Reading the interface of a minibinder and a C40 family peptidase

The target is a C40 family peptidase from Peptostreptococcaceae, possibly one domain of a larger protein: SVNGVEGYVSTSYLSSTKPSTSGSSSSSSSNSSTSVSVDKVLDFAHQQLGKPYVWGAQGPNSFDCSGLIYYVYKNAANITLPRTSVEQSKFGTTVSKSNLKAGDLVFFDTNGPNNGAVSHVGIYAGEGQLIHASSSNKKIVKVNMETSYWNNTYVVAKRVL

The starting binder has 63 residues: MPEYKREANEVMETGEGPGALYNMVMGVLKSDKYTPEEKRDLLDYVKKNYPYEYEMYIRKYLQ

The predicted pose of the binder on its target:
Amino acid sequence: SVNGVEGYVSTSYLSSTKPSTSGSSSSSSSNSSTSVSVDKVLDFAHQQLGKPYVWGAQGPNSFDCSGLIYYVYKNAANITLPRTSVEQSKFGTTVSKSNLKAGDLVFFDTNGPNNGAVSHVGIYAGEGQLIHASSSNKKIVKVNMETSYWNNTYVVAKRVL
Amino acid sequence: MPEYKREANEVMETGEGPGALYNMVMGVLKSDKYTPEEKRDLLDYVKKNYPYEYEMYIRKYLQ
């Protein structure tokens, strides 16, 4: 539930309280372009919070689950992903759940028993949080994914950055 | 109220996809984090409070 989301409160969200405003400019390693791309992806994903869920939509004003992913990566990282969640789940490098990093894509089977048939996707936002286009909430939300429901529906995670 | 009962109520409101309660319940039953007593407590709670979902999506996977 949006108002009852465990470990997350939308009013304490992230407008400029996330301490990324000046700190990332001092990271000058060979991975600095990857770190900058992750920050851009996450910032842009957060900007989509609250926009409506519409099946088949891919932005800018509304999204379905994979449409959100497509839009965010295209615009924030200049990476054109496949359009459907099934195809997205085959793109990039497979990462284990224990090695999830912010920006990773997390795929779920939400159509009854989990048979590994990907039907849903979100962006891992760090700290156990998932940004996804929720058909049940009818909008883009940020939720705690460390729950029995999300654990049981989890299929695979992919790193694109 | 135990966290697993709160989660059951929450997925009934905003869980993704059909059978969200089923997936939440199976997540608890497969987990080593909960005792057999807690698992039974969840099943009794769901049977009492969400009897349709219990009968349609959950009962057949327990028997």

The site has a helical side, with target Ser148, Tyr149, Trp150, Asn152 and Thr153 following loop residue Thr147. Strands supply His120, His132 and Ser134, and further loops run from Asp109 to Asn114 and from Ser135 to Asn137. The binder meets this surface with its first two helices and the loop between them.

All structures and outcomes here are model predictions, and experiments could disagree. Each round alters the reference, meaning the best design so far, and every swap is in the binder.

We begin with Asn23→His, whose predicted effect on binding is unfavorable. In the second helix, Asn23 hydrogen-bonds to the target's Gly112 backbone and Asn152, and rests against Tyr149 and Thr153. Histidine keeps these partners and also reaches Pro113 and Asn114. However, its backbone no longer bonds to Asn152, and binder Pro18 loses contact with target Asn111 and Gly112. In this setting, the losses may outweigh the extra reach.

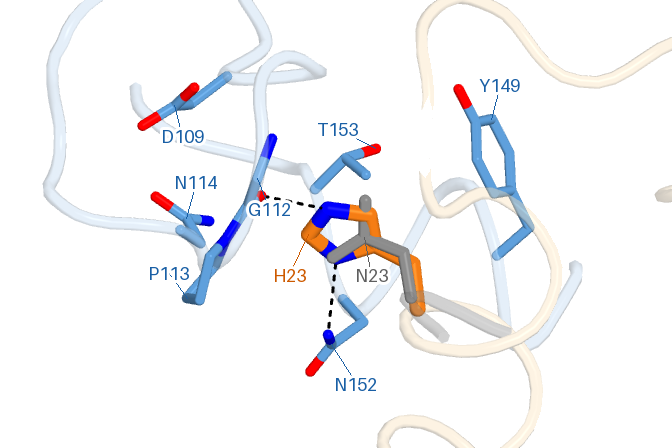
Asn23→His near target Gly112, Pro113, Tyr149 and Asn152, with the old side chain gray, the new one orange and target residues blue. Throughout, dashed lines are the polar contacts of just the one model drawn; the text follows the consensus of the predictions, so the two can differ.

Consider Gly15→Asp, which is predicted to worsen binding greatly. Gly15, in the connecting loop, hydrogen-bonds through its backbone to target Ser136, and the variant cannot be placed reliably. Glycine allows backbone angles that other residues find costly, so this turn may need its flexibility or its small size.

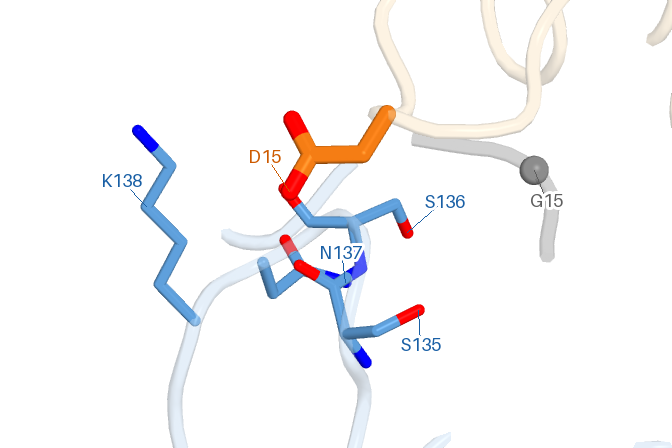
Gly15→Asp laid onto the reference pose, near target Ser135, Ser136 and Asn137.

Next comes Glu16→Asp; relative to the reference, modelled binding deteriorates sharply. From the same loop, Glu16 lies against target Thr110, His120, His132 and Trp150. It hydrogen-bonds to Ser134, Ser135 and Ser136, and through its own backbone to Tyr149. Aspartate keeps the charge but is one carbon shorter, and no dependable arrangement emerges. It probably cannot reach the serines from the same backbone position.

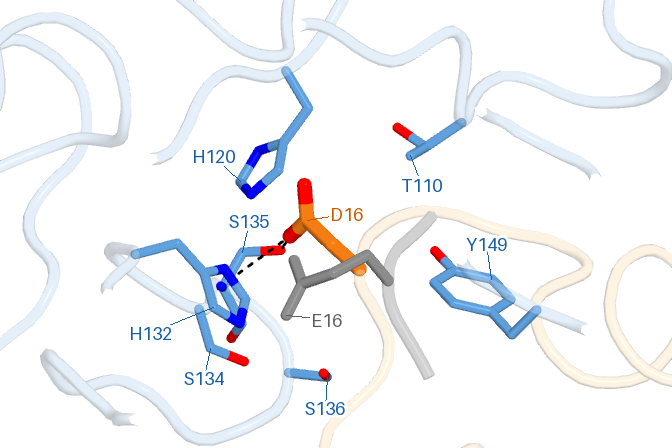
Glu16→Asp among target Thr110, His120, His132 and Ser134 to Ser136.

With Glu3→Ile, the modelled complex seems more loosely bound. Neither residue makes lasting contact with the target from this spot early in the first helix, so the interface does not explain the result.

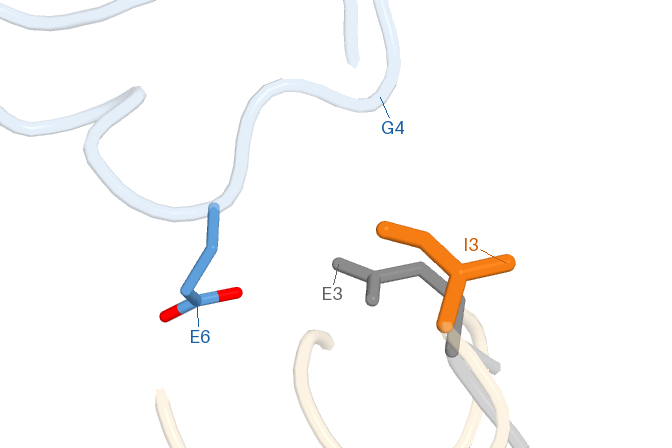
Glu3→Ile, with target Gly4 and Glu6.

The Glu16→Gly variant loses much of its predicted affinity, and its position on the target is uncertain. Glycine removes both the carboxylate that accepts hydrogen bonds from the serines and the stem that fills the space leading to them. It may also loosen a loop already rich in glycine.

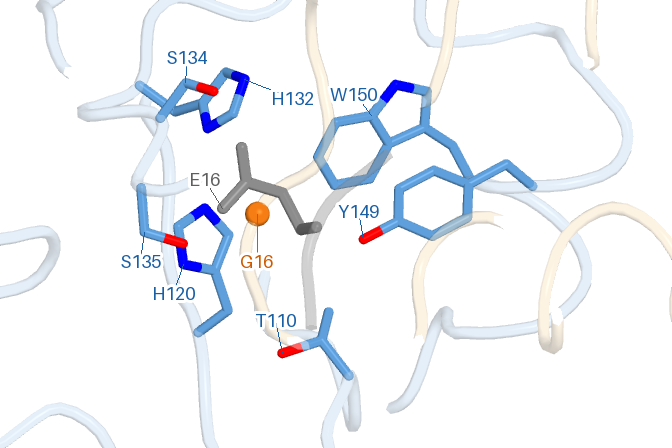
Glu16→Gly beside target His120, His132, Ser134 and Tyr149.

Against this target, Glu16→Gln is a large computed step back from the reference, again without a trustworthy pose. Glutamine has nearly the shape of glutamate, but it is neutral and trades an accepting oxygen for a donating NH2. Taken with aspartate and glycine, this suggests that the pocket of serines and histidines needs length and a carboxylate together.

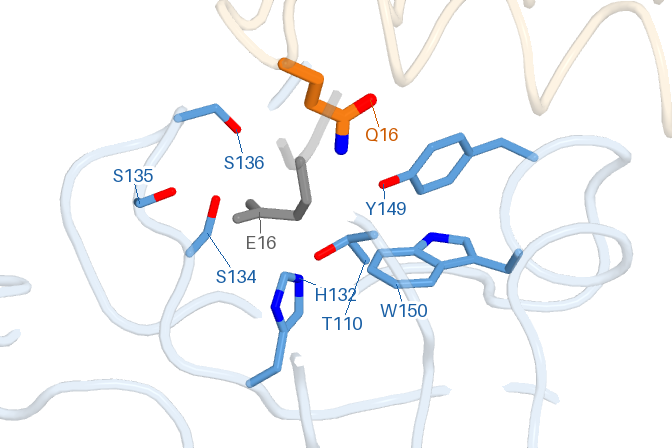
Glu16→Gln laid onto the reference pose, near target His132, Ser134, Ser135 and Ser136.

For Glu7→Gln + Tyr61→Ile, the predicted effect is strongly unfavorable. Glu7, in the first helix, lies along target Thr147 and Ser148, hydrogen-bonding to Thr147 and to the backbone of Ser148 and Tyr149. Tyr61, in the last helix, only grazes Pro113. The variant has no reliable placement. An acid suits the exposed backbone NH groups at the start of a helix, which makes losing Glu7 a plausible cause, but the swaps are not separated.

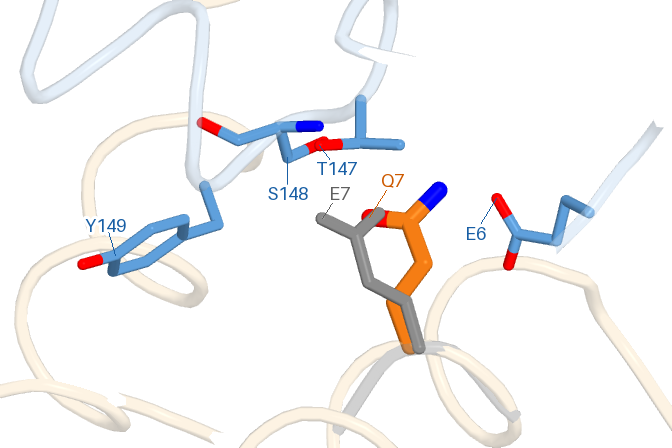
Glu7→Gln, from the paired swap, laid onto the reference pose near target Thr147, Ser148 and Tyr149.

Now take Thr14→His, which is expected to improve binding. At the end of the first helix, Thr14 touches target Asn137 and makes a backbone hydrogen bond to Ser136. Histidine preserves both interactions and adds a hydrogen bond to Asn137. Its longer, polar side chain appears better matched to the asparagine amide. His14 joins the reference.

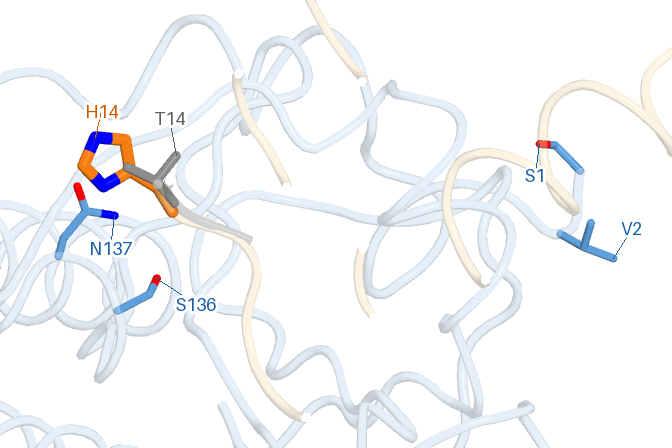
Thr14→His beside target Ser136 and Asn137.

Asn23→His returns, now alongside His14; relative to this reference, predicted binding falls steeply. Asparagine's links to target Gly112, Tyr149, Asn152 and Thr153 give way to a complex too uncertain to interpret. The contacts cannot tell us why the penalty is larger this time.

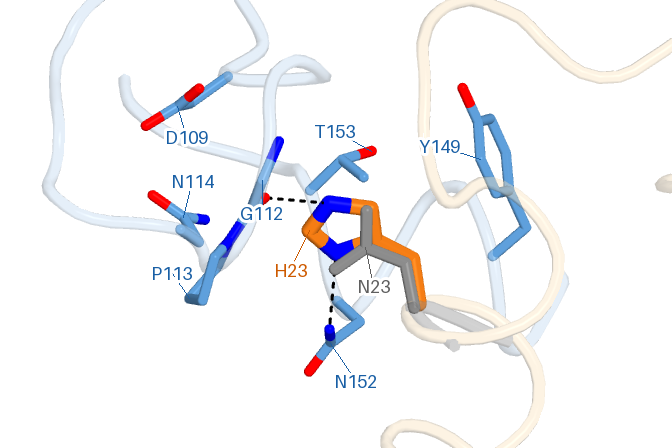
Asn23→His in the His14 binder, near target Gly112, Tyr149, Asn152 and Thr153.

With Glu13→Asp + Tyr22→Trp, the predicted complex seems far more loosely bound. Glu13, in the first helix, has no steady partner, while aspartate just brushes target Ser136. In the second helix, tryptophan leans on Pro113 as tyrosine does. These small differences do not account for the drop. Aspartate's poorer fit to helices or tryptophan's bulk could each contribute.

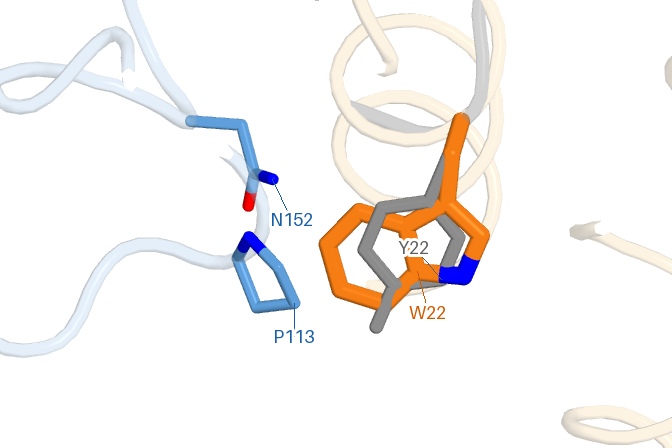
Tyr22→Trp, from the paired swap, near target Pro113 and Asn152, with the old binder laid onto the new pose.

The Glu7→Tyr + Glu16→Thr variant suffers a large loss of computed affinity and finds no convincing fit. A bulky ring replaces the acid facing target Thr147 to Tyr149, and a short, neutral side chain replaces the one reaching Ser134 to Ser136. The earlier single swaps suggest that losing Glu16 could suffice, so we learn little about Tyr7.

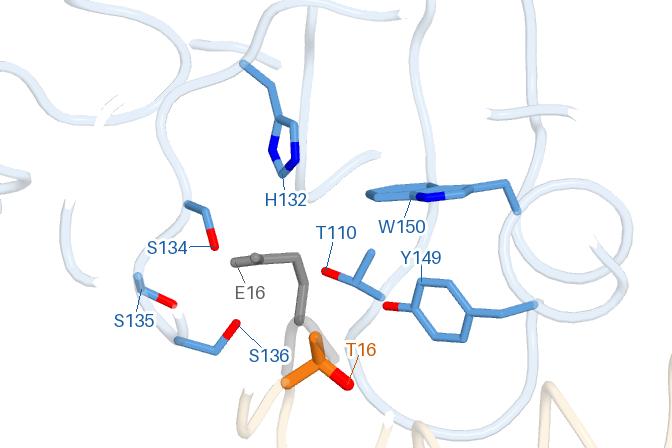
Glu16→Thr, from the paired swap, laid onto the reference pose near target His132 and Ser134 to Ser136.

Gly27→Tyr + Lys30→Gln marks a major predicted regression from the reference. Both positions lie in the second helix, where Gly27 skims target Ser148 and Asn152, and Lys30 hydrogen-bonds to Asn152. The variant's placement is doubtful. Tyrosine may crowd the target helix, or the shorter, uncharged glutamine may fail to replace lysine's bond.

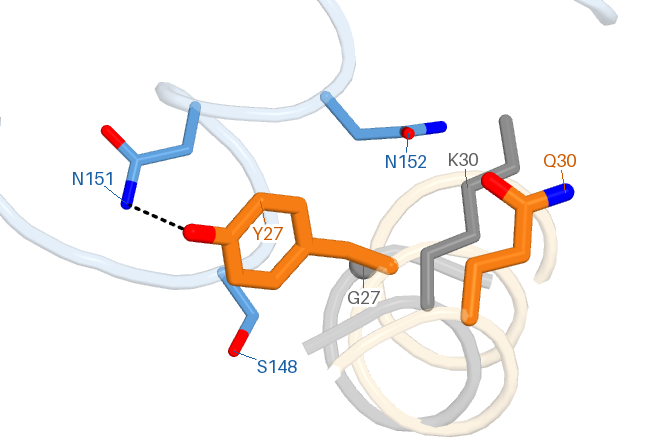
Gly27→Tyr + Lys30→Gln near target Ser148, Asn151 and Asn152.

For Gly27→His alone, the modelled effect is strongly unfavorable, with no settled pose even though Lys30 remains. Both rings tried here fit the idea that the helices pass too closely to admit a large side chain. Glycine's faint contact with target Ser148 and Asn152 need not mean there is room to fill.

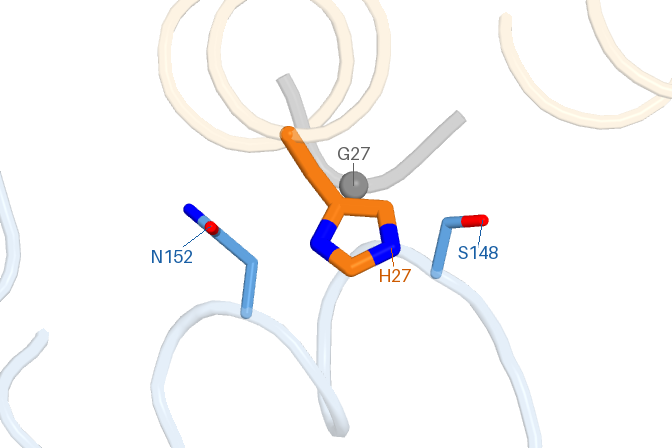
Gly27→His facing target Ser148 and Asn152.

Consider Gly19→Ile, which tends to improve binding in the prediction. This loop glycine has no stable target contact, whereas isoleucine settles against Gly112 and Pro113. The binder shifts, bringing its Tyr61 more firmly against Pro113. Meanwhile, binder Glu16 loses touch with target Trp150, and binder Pro18 gives up its backbone hydrogen bond to Gly112. Covering the nonpolar proline ring plausibly repays those losses. Ile19 is carried forward with His14.

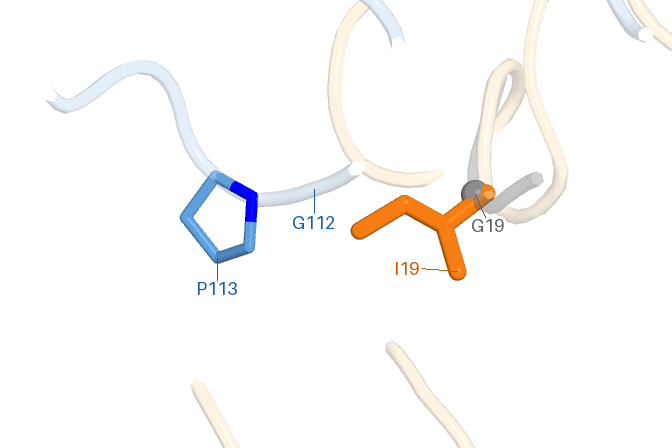
Gly19→Ile beside target Gly112 and Pro113, with the old binder laid onto the new pose.

Next is Glu13→Lys + Asn23→His; relative to the reference, predicted binding improves. Lys13 only brushes target Ser136, as Glu13 does in this reference. His23 again adds Pro113 and Asn114, keeping the side-chain bonds to Gly112 and Asn152 and the contact with Tyr149 and Thr153, but losing its backbone bond to Asn152. The pose shifts once more.

Why might a swap that was twice unfavorable be acceptable now? The Pro18 bond to target Gly112, lost in the first round, is already gone in the Ile19 binder, so histidine may cost less here. The charge reversal at position 13 could also be responsible, and nothing isolates either swap. Both enter the reference.

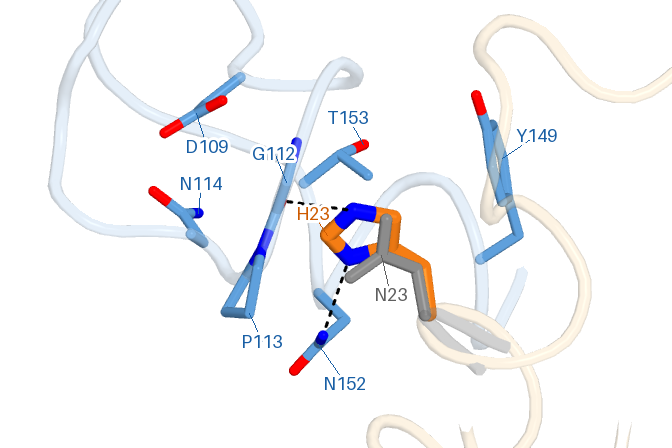
Asn23→His, from the pair with Glu13→Lys, near target Gly112, Pro113, Asn114 and Asn152.

With Glu16→Asp in this updated binder, the complex is predicted to be far weaker, and its geometry is unresolved. Despite the shifts in pose, the reference still uses Glu16 to bond to target Ser134, Ser135 and Ser136. The shorter acid presumably still falls short of them.

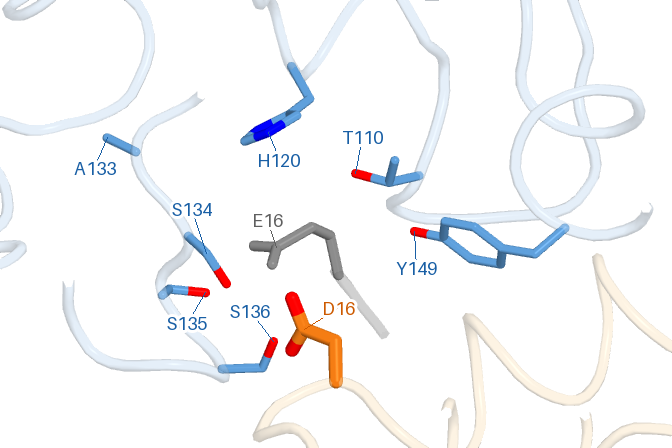
Glu16→Asp laid onto the updated reference pose, near target His120 and Ser134 to Ser136.

The Val11→Trp variant loses a great deal of expected affinity. From the first helix, Val11 nestles against target Tyr149, as do binder Ala20 and Met24. With tryptophan, no credible docking remains. Its large ring system probably overfills a space suited to a compact hydrophobic group.

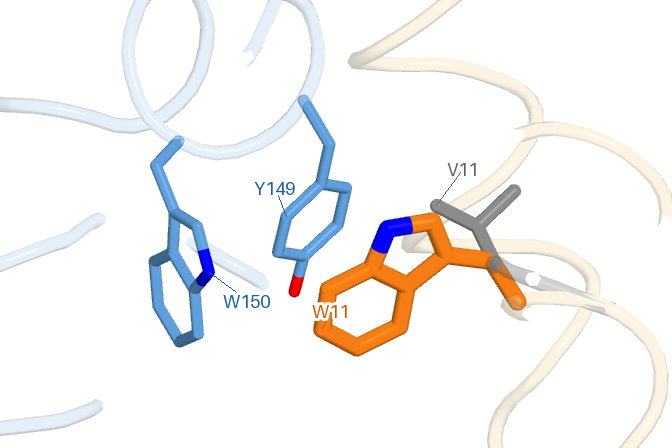
Val11→Trp laid onto the reference pose, beside target Tyr149 and Trp150.

Ala20→Gln puts the binder far behind the reference in predicted binding. At the start of the second helix, glutamine still touches target Tyr149, but binder Glu7 loses its hydrogen bond to Thr147. A longer, polar side chain may sit awkwardly against the aromatic ring and disturb the neighbouring contacts.

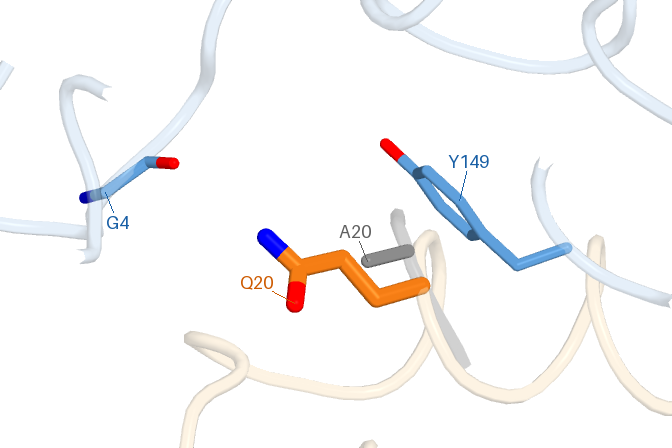
Ala20→Gln, with target Tyr149 and Gly4.

For Ile19→Ala, the computed effect is strongly unfavorable. Isoleucine's firm contact with target Gly112 and Pro113 becomes a glancing one with Thr110, Asn111 and Gly112, and binder Glu7 again loses its bond to Thr147. Together with the glycine comparison, this suggests that position 19 needs enough nonpolar bulk to reach the proline.

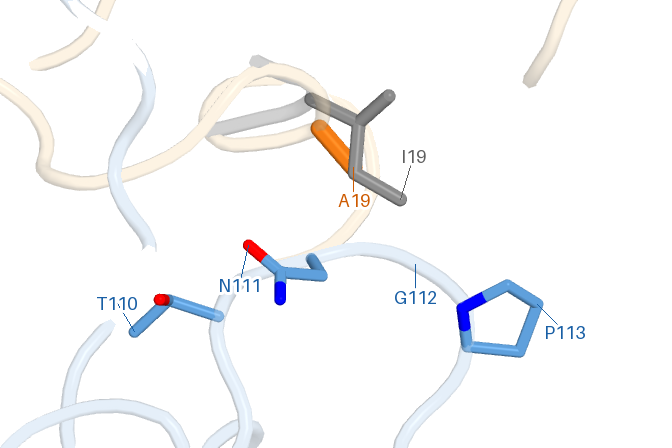
Ile19→Ala beside target Thr110, Asn111, Gly112 and Pro113.

The best design overall carries Glu13→Lys + Thr14→His + Gly19→Ile + Asn23→His. It is predicted to bind far better than the start, and its modelled interface is confident.

Its sequence is: MPEYKREANEVMKHGEGPIALYHMVMGVLKSDKYTPEEKRDLLDYVKKNYPYEYEMYIRKYLQ

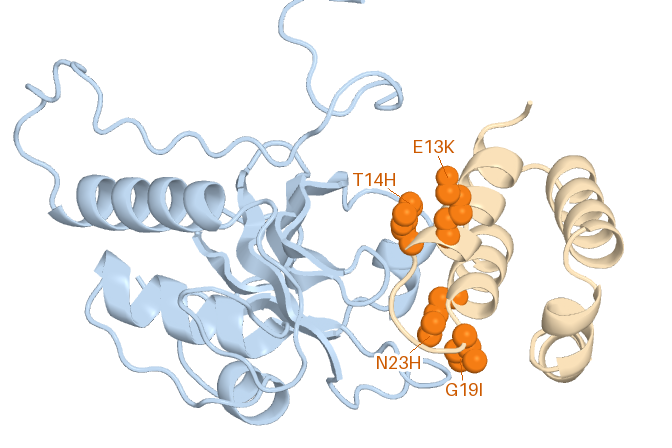
The final complex, with the target pale blue, the binder pale orange and the side chains that differ from the start as orange spheres.

So what does this target want? The predictions most clearly favor glutamate at binder position 16, reaching past the target's histidines to Ser134, Ser135 and Ser136, with glycine before it at 15. Shortening or neutralizing that acid is consistently costly. Glu7 and Lys30 supply hydrogen bonds along the target's helical side and seem worth keeping, although neither is tested alone.

Around target Tyr149, the predictions favor compact nonpolar residues at binder positions 11 and 20, next to Met24, with glycine at 27 where the helices pass. Avoid large rings at 11 and 27, and a long polar side chain at 20. Added size is favored elsewhere: histidine at 14 to hydrogen-bond with target Asn137, and isoleucine at 19 to cover Pro113 alongside binder Tyr22 and Tyr61. Position 23 suits a polar residue that bridges target Gly112 and Asn152, but histidine is favored there only in the design that also has Lys13 and Ile19.